Side-chain changes in a minibinder against hydroxymethylglutaryl-CoA reductase

The starting design was a 74-residue minibinder that set two helices against hydroxymethylglutaryl-CoA reductase from Thermoprotei, whose sequence here may represent a single domain. All structures and effects on binding were computed by prediction, and none was measured.

Target sequence: MFVPRSILRQLYVKGSLENVDLDGDGQPEGVRFKLRNTLGGGTIRGSLRVKVDGEEVKPDKIVIEFKGERLRAPEAANRAFYVAVGDEIMITLELGRGLSPGEHRIDIEFMTQELGSVGFDFTDTVR

Starting design: NETEEERGERERENARRNREEKAYLRYALRQLAYLRRLWKRNGGKLSEPLRKKAAFLHSIAIIARRRIRARAAQ

The two are predicted to dock like this:
């Protein structure tokens, strides 16, 4: 992978990291964040891998929402998605709990058809 | 109000980013030159995957060059 991580980090929509109440019980069971393609049109294929504070999230706990489709990472791994500049992707991590208030680090790795594997990390604050 | 230590860390980080982004530019320019030669050899045609690759390389190169220029202006 050769695209600089500092450039790839621009994909993360700052401030979008937040706890979510997935089952409506008033307690968060996961966290979500948004990516926006500010870089260039590309084709995502293969597996998406995510770590939270260094701990890998099981693929079946990673939910991807893109252009009205909702897929889990294993389902998405068998497909190719063209992502144009300006397109947004919502990633939800079903952790069984929310994250504590404060800073957290998220690591993301995915495959592109054009340049192979790319990855970056970001740190943001959870309320 | 930036401390001396914070300034030193920022300058080291900028140097690291410049090295990485300039390395990408060299790579991207070589790849784009190759794809341009292939395009000429094939009668002004490239397959869709190669056109997408060229467009992506070019987009990121524009971004990298802009970021390097912005840091040099600080």
């Amino acid at each position: 992978m050769f695209v600089p991580r500092s450039i790839l980090r621009q994909l993360y929509v700052k401030g979008s990291l937040e706890n979510v109440d997935l089952d409506g019980d008033g307690q968060p069971e996961g966290v979500r964040f948004k990516l926006r393609n500010t870089l260039g049109g590309g084709t995502i294929r293969g597996s998406l891998r995510v770590k939270v504070d260094g701990e890998e999230v099981k693929p079946d706990k990673i939910v991807i929402e893109f252009k009205g489709e909702r897929l889990r990472a294993p389902e998405a791994a068998n497909r190719a998605f063209y992502v144009a500049v300006g397109d947004e992707i919502m990633i939800t991590l079903e952790l069984g709990r929310g994250l504590s208030p404060g800073e957290h680090r998220i690591d993301i790795e995915f495959m592109t058809q054009e340049l192979g594997s790319v990855g970056f990390d970001f740190t943001d604050t959870v309320r | 109000n930036e401390t001396e230590e914070e300034r030193g860390e920022r300058e080291r980080e900028n140097a690291r980013r410049n090295r990485e982004e300039k390395a990408y530019l060299r790579y991207a320019l070589r790849q784009l030159a190759y794809l341009r030669r292939l395009w000429k050899r094939n009668g002004g045609k490239l397959s869709e995957p190669l056109r997408k690759k060229a467009a992506f390389l070019h987009s990121i190169a524009i971004i990298a060059r802009r970021r390097i220029r912005a840091r040099a202006a600080q």

On the binder's first helix, Arg17, Glu20, Glu21 and Tyr24 lay along the target's N-terminal stretch from Val3 to Ile7. On the second, Phe56 and Leu57 met target Leu115, Ile60 and Ile63 rested against target Ile7 and Leu39, and Arg67 also reached Ile7. Each step made one change to the running best, initially this design, and was judged against it.

1. Changing lysine 53 to tyrosine, in the second helix, gave a large predicted loss. The lysine had only grazed target Glu114 and Leu115, and the variant could not be placed reliably on the target. A bulky phenol ring may fit this margin poorly, but no dependable contacts were available to show why.

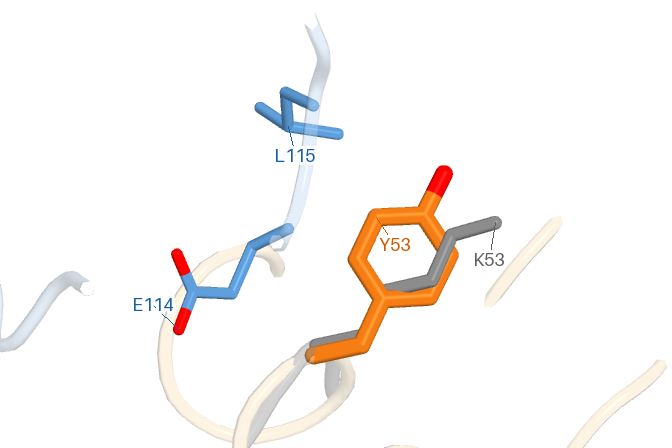
Lysine 53 to tyrosine, overlaid on the earlier design's pose, with the old side chain in gray, the new in orange, and target Glu114 and Leu115 in blue. Here and below, any dashes link polar atoms that lie close in one sampled model; the description keeps to bonds found in a majority of the models.

2. The change of isoleucine 63 to histidine, further along that helix, was predicted to destabilize the complex greatly. Isoleucine had lain against target Ile7 and Leu39, whereas the histidine variant had no trustworthy binding arrangement. A polar ring was probably a poor partner for these aliphatic side chains.

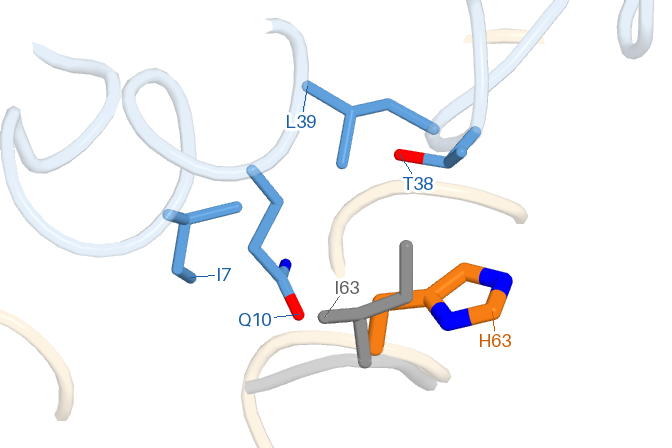
Isoleucine 63 to histidine, overlaid on the earlier design's pose, with target Ile7, Gln10, Thr38 and Leu39.

3. In the first helix, tyrosine 24 to phenylalanine produced a predicted gain and was carried forward. The ring kept its contacts with target Val3 and Pro4 and added Phe2. Removing the hydroxyl plausibly let it settle more fully onto this nonpolar stretch.

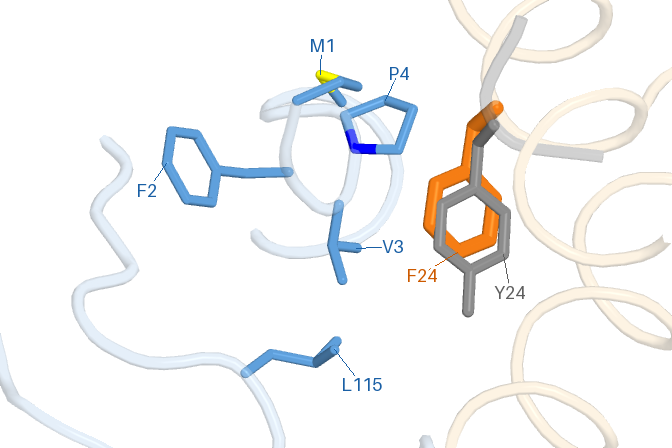
Tyrosine 24 to phenylalanine, with target Met1, Phe2, Val3, Pro4 and Leu115.

4. In the second helix, phenylalanine 56 to tyrosine brought a predicted loss. The new ring still met target Gly40 and Leu115 and also reached Gly41, but binder Lys52 lost its contact with target Glu114. The hydroxyl, which formed no hydrogen bond to the target, may have been costly to accommodate.

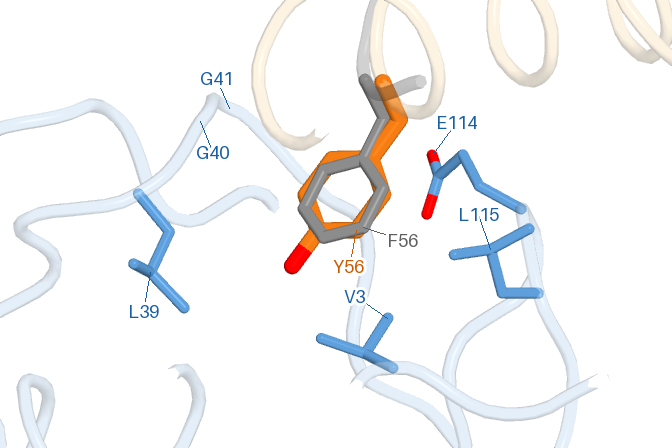
Phenylalanine 56 to tyrosine, among target residues including Gly40, Gly41, Glu114 and Leu115.

5. Changing serine 59 to phenylalanine, in the same helix, was predicted to destabilize the complex severely. The serine had formed a hydrogen bond to the backbone of target Leu39, and the variant's placement on the target was uncertain. Phenylalanine has no hydroxyl to offer and was probably too large for so close an approach.

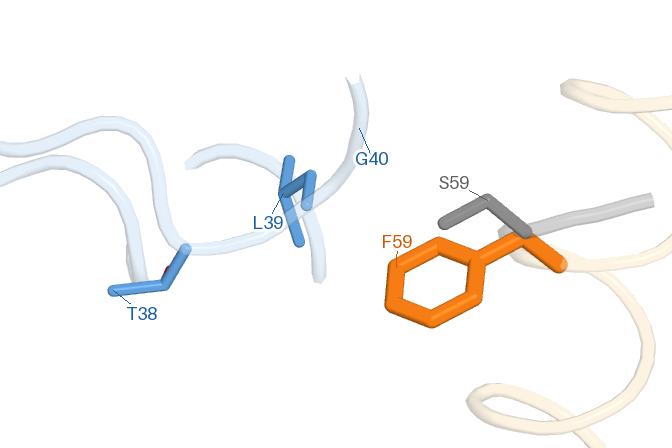
Serine 59 to phenylalanine, beside target Thr38, Leu39 and Gly40.

6. Late in the second helix, arginine 67 to leucine caused a large predicted loss. Arginine had leaned on target Ile7, whereas leucine only brushed Ile7 and Gln10. A contact gained between binder Glu20 and target Pro4 did not compensate, suggesting that hydrophobicity could not replace arginine's reach and polar tip.

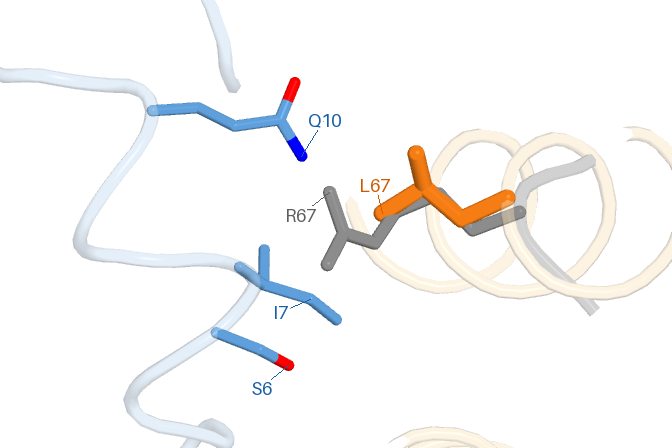
Arginine 67 to leucine, with target Ser6, Ile7 and Gln10.

7. At the same position, arginine 67 to serine led to a predicted loss. Serine held no lasting contact with the target, and binder Lys52 parted from target Glu114. It was presumably too short to reach target Ile7, although the contacts did not explain why it cost less than leucine.

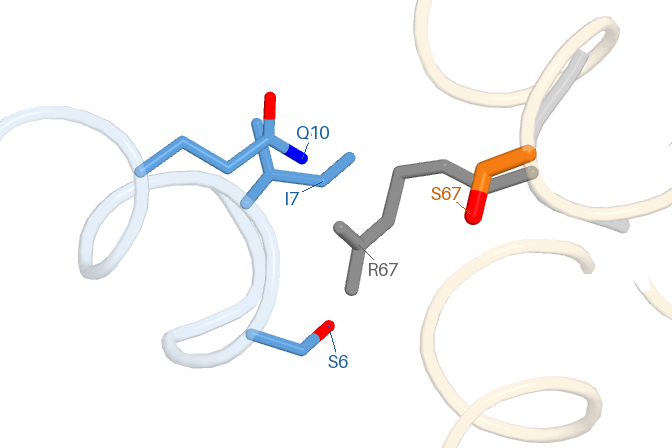
Arginine 67 to serine, with target Ser6, Ile7 and Gln10.

8. The change of arginine 17 to threonine, in the first helix, was predicted to stabilize the complex and joined Phe24 in the running best. Arginine had rested on target Ser6 but also lay near the positive charge of target Arg9. Threonine scarcely reached Ser6, so relief of charge repulsion seemed to outweigh the reduced contact.

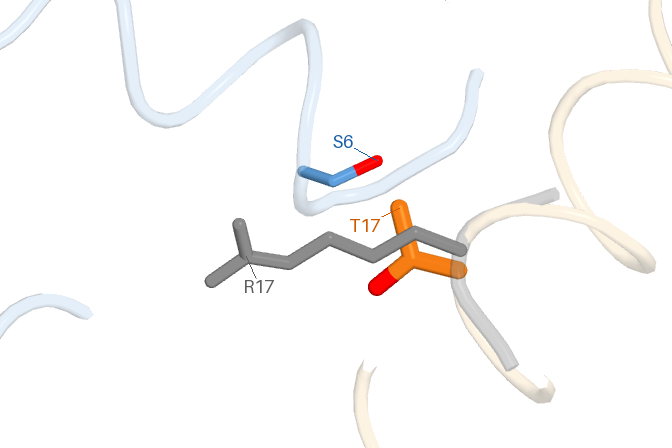
Arginine 17 to threonine, beside target Ser6.

9. One turn along, glutamate 21 to asparagine resulted in a predicted loss. Glutamate had fitted against target Pro4 and Ile7 while hydrogen bonding to Ser6, and the shorter amide merely skimmed these residues. Binder Arg67 gained hydrogen bonds to target Gln10 and the Ser6 backbone, but these apparently could not replace the glutamate's hold.

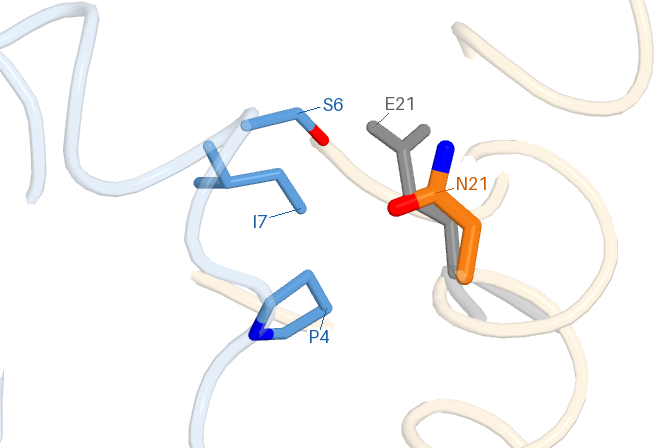
Glutamate 21 to asparagine, with target Pro4, Ser6 and Ile7.

10. Changing arginine 16 to lysine, also in the first helix, left predicted binding essentially unchanged and was not retained. Arginine had been close to the like-charged target Arg5, while lysine made no persistent contact. The exchange preserved the positive charge, which may be why it mattered little.

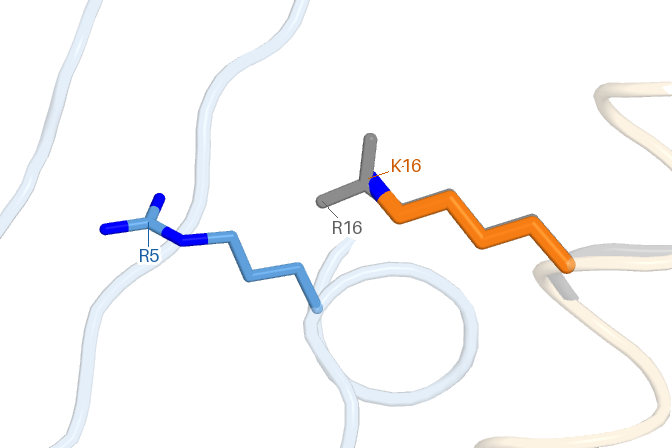
Arginine 16 to lysine, near target Arg5.

11. In the second helix, isoleucine 63 to leucine was predicted to destabilize the complex. Isoleucine had sat against target Leu39 in the running best, but leucine made only glancing contact with Ile7, Gln10 and Leu39. Since the two are isomers, the site appeared sensitive to shape as well as hydrophobicity.

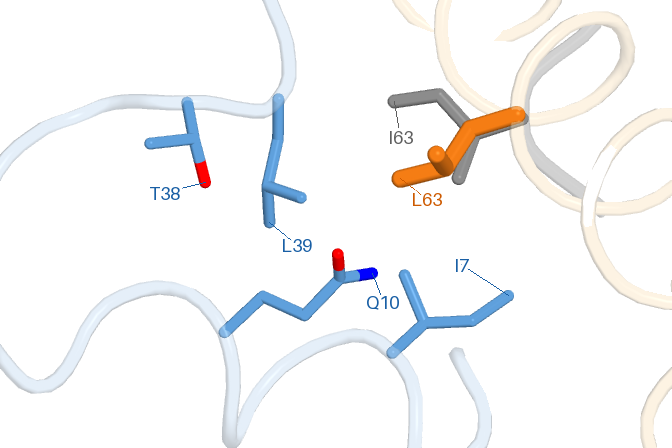
Isoleucine 63 to leucine, with target Ile7, Gln10, Thr38 and Leu39.

12. The change of arginine 67 to tyrosine yielded a predicted loss. In the running best, arginine only lightly touched target Ser6, Ile7 and Gln10. Tyrosine lay against Ile7 and hydrogen bonded to Gln10, but binder Glu21 lost its own contact with Ile7. A long, flexible side chain may share this surface more readily than a rigid ring.

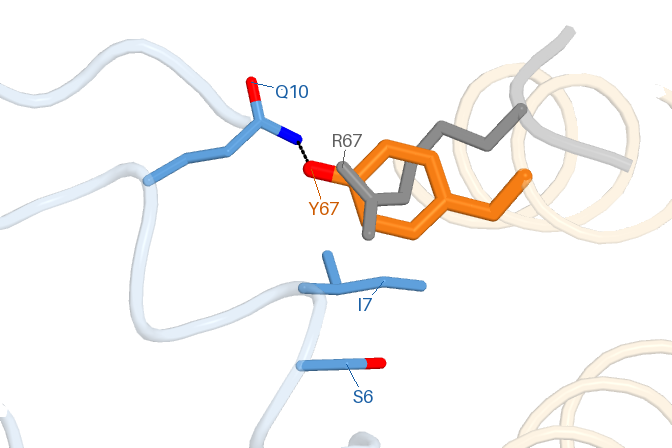
Arginine 67 to tyrosine, with target Ser6, Ile7 and Gln10.

13. Near the binder's C-terminus, arginine 71 to isoleucine was predicted to destabilize the complex. Neither side chain engaged the target consistently, so the contacts left this result unexplained.

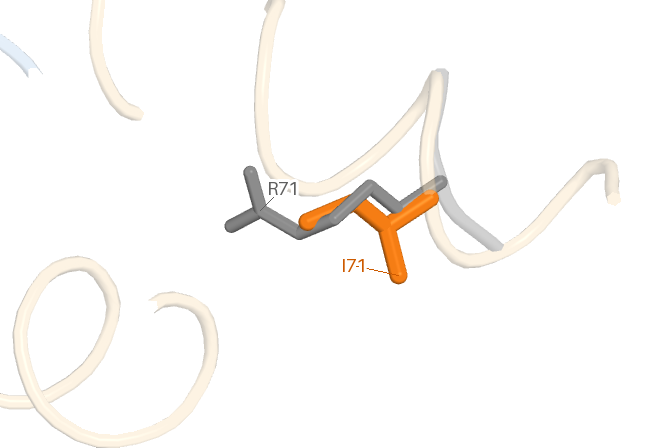
Arginine 71 to isoleucine, with no target residue near enough to be drawn.

14. Changing alanine 23 to valine, in the first helix, made no appreciable difference to predicted binding, and alanine was kept. Neither residue maintained contact with the target, consistent with a position outside the interface.

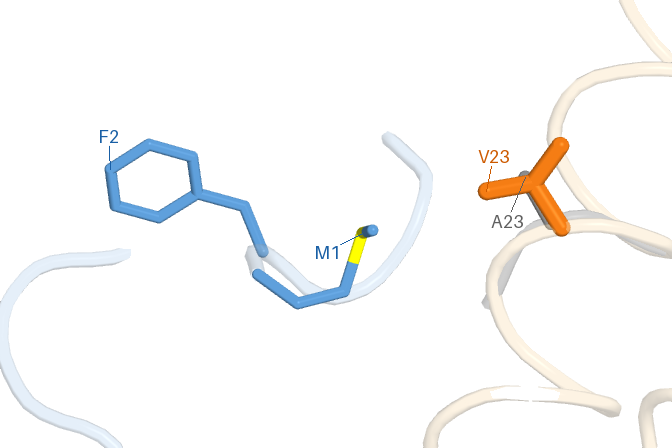
Alanine 23 to valine, with target Met1 and Phe2.

15. In the second helix, phenylalanine 56 to leucine gave a predicted gain and entered the running best. Leucine preserved the ring's contacts with target Gly40, Glu114 and Leu115, while binder Ile60 exchanged target Leu39 for Val3. Together with the tyrosine result, this suggested that a smaller nonpolar side chain seated the helix better against these loops.

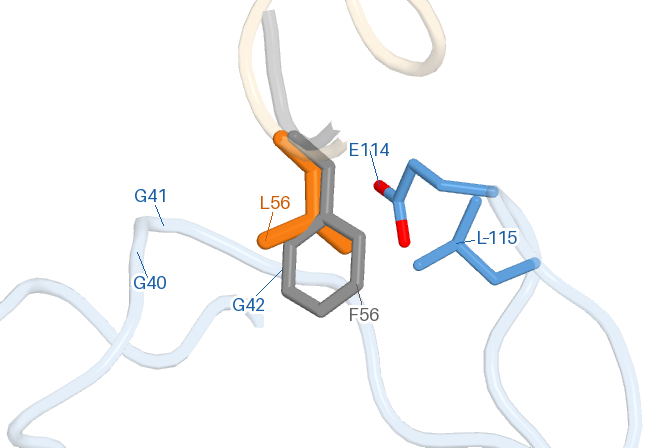
Phenylalanine 56 to leucine, with target Gly40, Gly41, Gly42, Glu114 and Leu115.

16. The change of alanine 64 to leucine, in the same helix, was predicted to be about neutral and was not adopted. Leucine turned a faint contact with target Ile7 into a full one, but binder Glu21 lost Ile7 and binder Ile60 lost target Val3. The added bulk seemed simply to redistribute the packing.

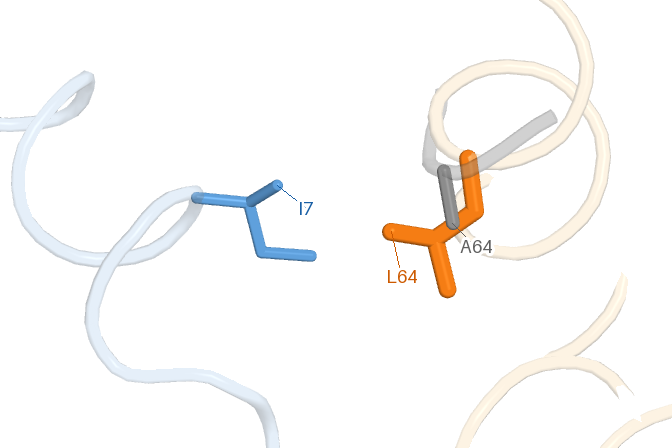
Alanine 64 to leucine, beside target Ile7.

17. In the first helix, phenylalanine 24 to isoleucine produced a large predicted loss. The ring had covered target Phe2, Val3 and Pro4, whereas isoleucine met Met1 and Pro4. Binder Glu20 gained contact with target Pro4, but binder Arg67 lost target Ile7. A branched aliphatic group probably could not span this stretch as a flat ring did.

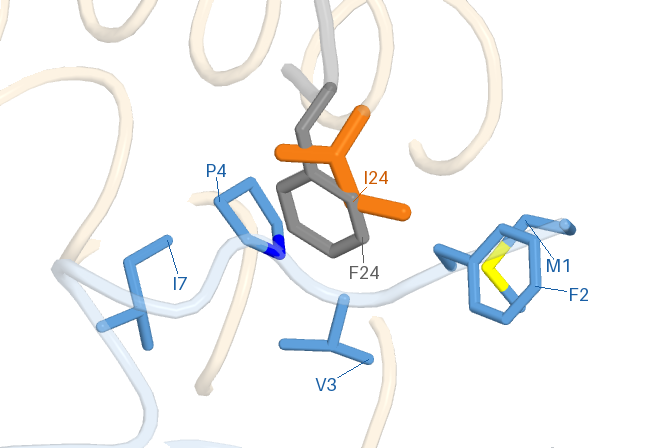
Phenylalanine 24 to isoleucine, with target Met1, Phe2, Val3, Pro4 and Ile7.

18. Changing lysine 53 to histidine left the predicted stability of the complex much as it was, so lysine remained. In place of lysine's marginal contacts with target Glu114 and Leu115, histidine formed a hydrogen bond to the Glu114 backbone. Such a bond may do little more than replace one to water.

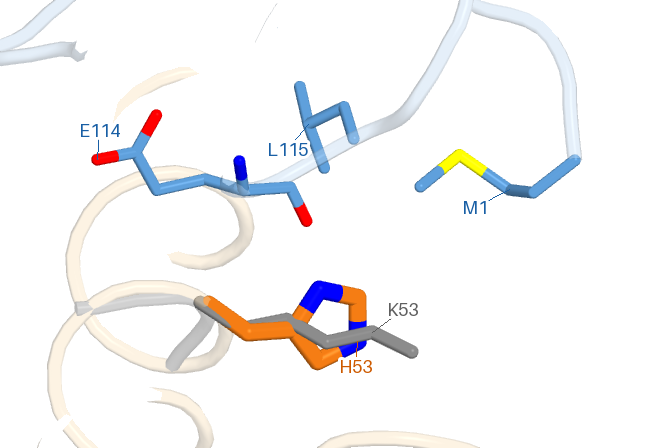
Lysine 53 to histidine, with target Met1, Glu114 and Leu115.

The best design of the series combined arginine 17 to threonine, tyrosine 24 to phenylalanine and phenylalanine 56 to leucine, for a large predicted gain over the start and a confidently modelled interface.

Final design: NETEEERGERERENARTNREEKAFLRYALRQLAYLRRLWKRNGGKLSEPLRKKAALLHSIAIIARRRIRARAAQ

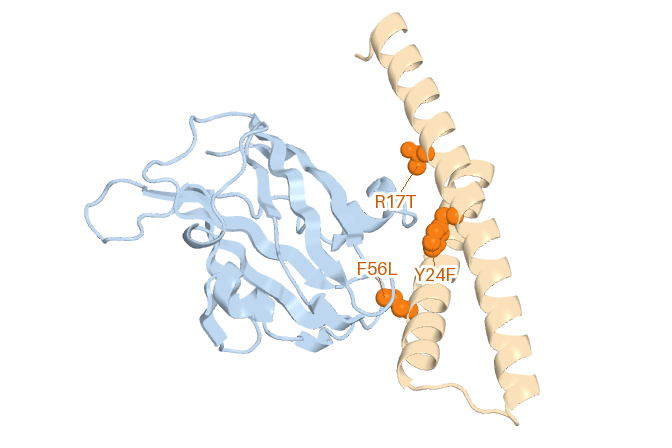
The whole final complex, with the target in pale blue, the binder in pale orange, and side chains that differ from the start as orange spheres.

Overall, the predictions favored a largely nonpolar interface of closely matched shapes. On the binder's first helix, this meant a phenyl ring at position 24 across target Phe2, Val3 and Pro4, accompanied by Tyr27 on Phe2, and a glutamate at 21 long enough to hydrogen bond to target Ser6. On the second, they favored leucine at 56 against target Gly40, Glu114 and Leu115, a small serine at 59, isoleucine at 63 against target Leu39, and arginine at 67 beside target Ile7. Binder Lys52, Leu57 and Ile60 also carried the interface, meeting target Glu114, Leu115, and Val3 with Ile7, respectively, but were never varied.

The predictions preferred a small neutral residue to arginine at binder position 17, near target Arg9. They disfavored tyrosine at 24, 53 and 56, isoleucine at 24 and 71, a bulky ring at 59, and every replacement tried at 21, 63 and 67. An added contact or hydrogen bond did not by itself bring a predicted gain, particularly when another binder residue lost a contact in exchange.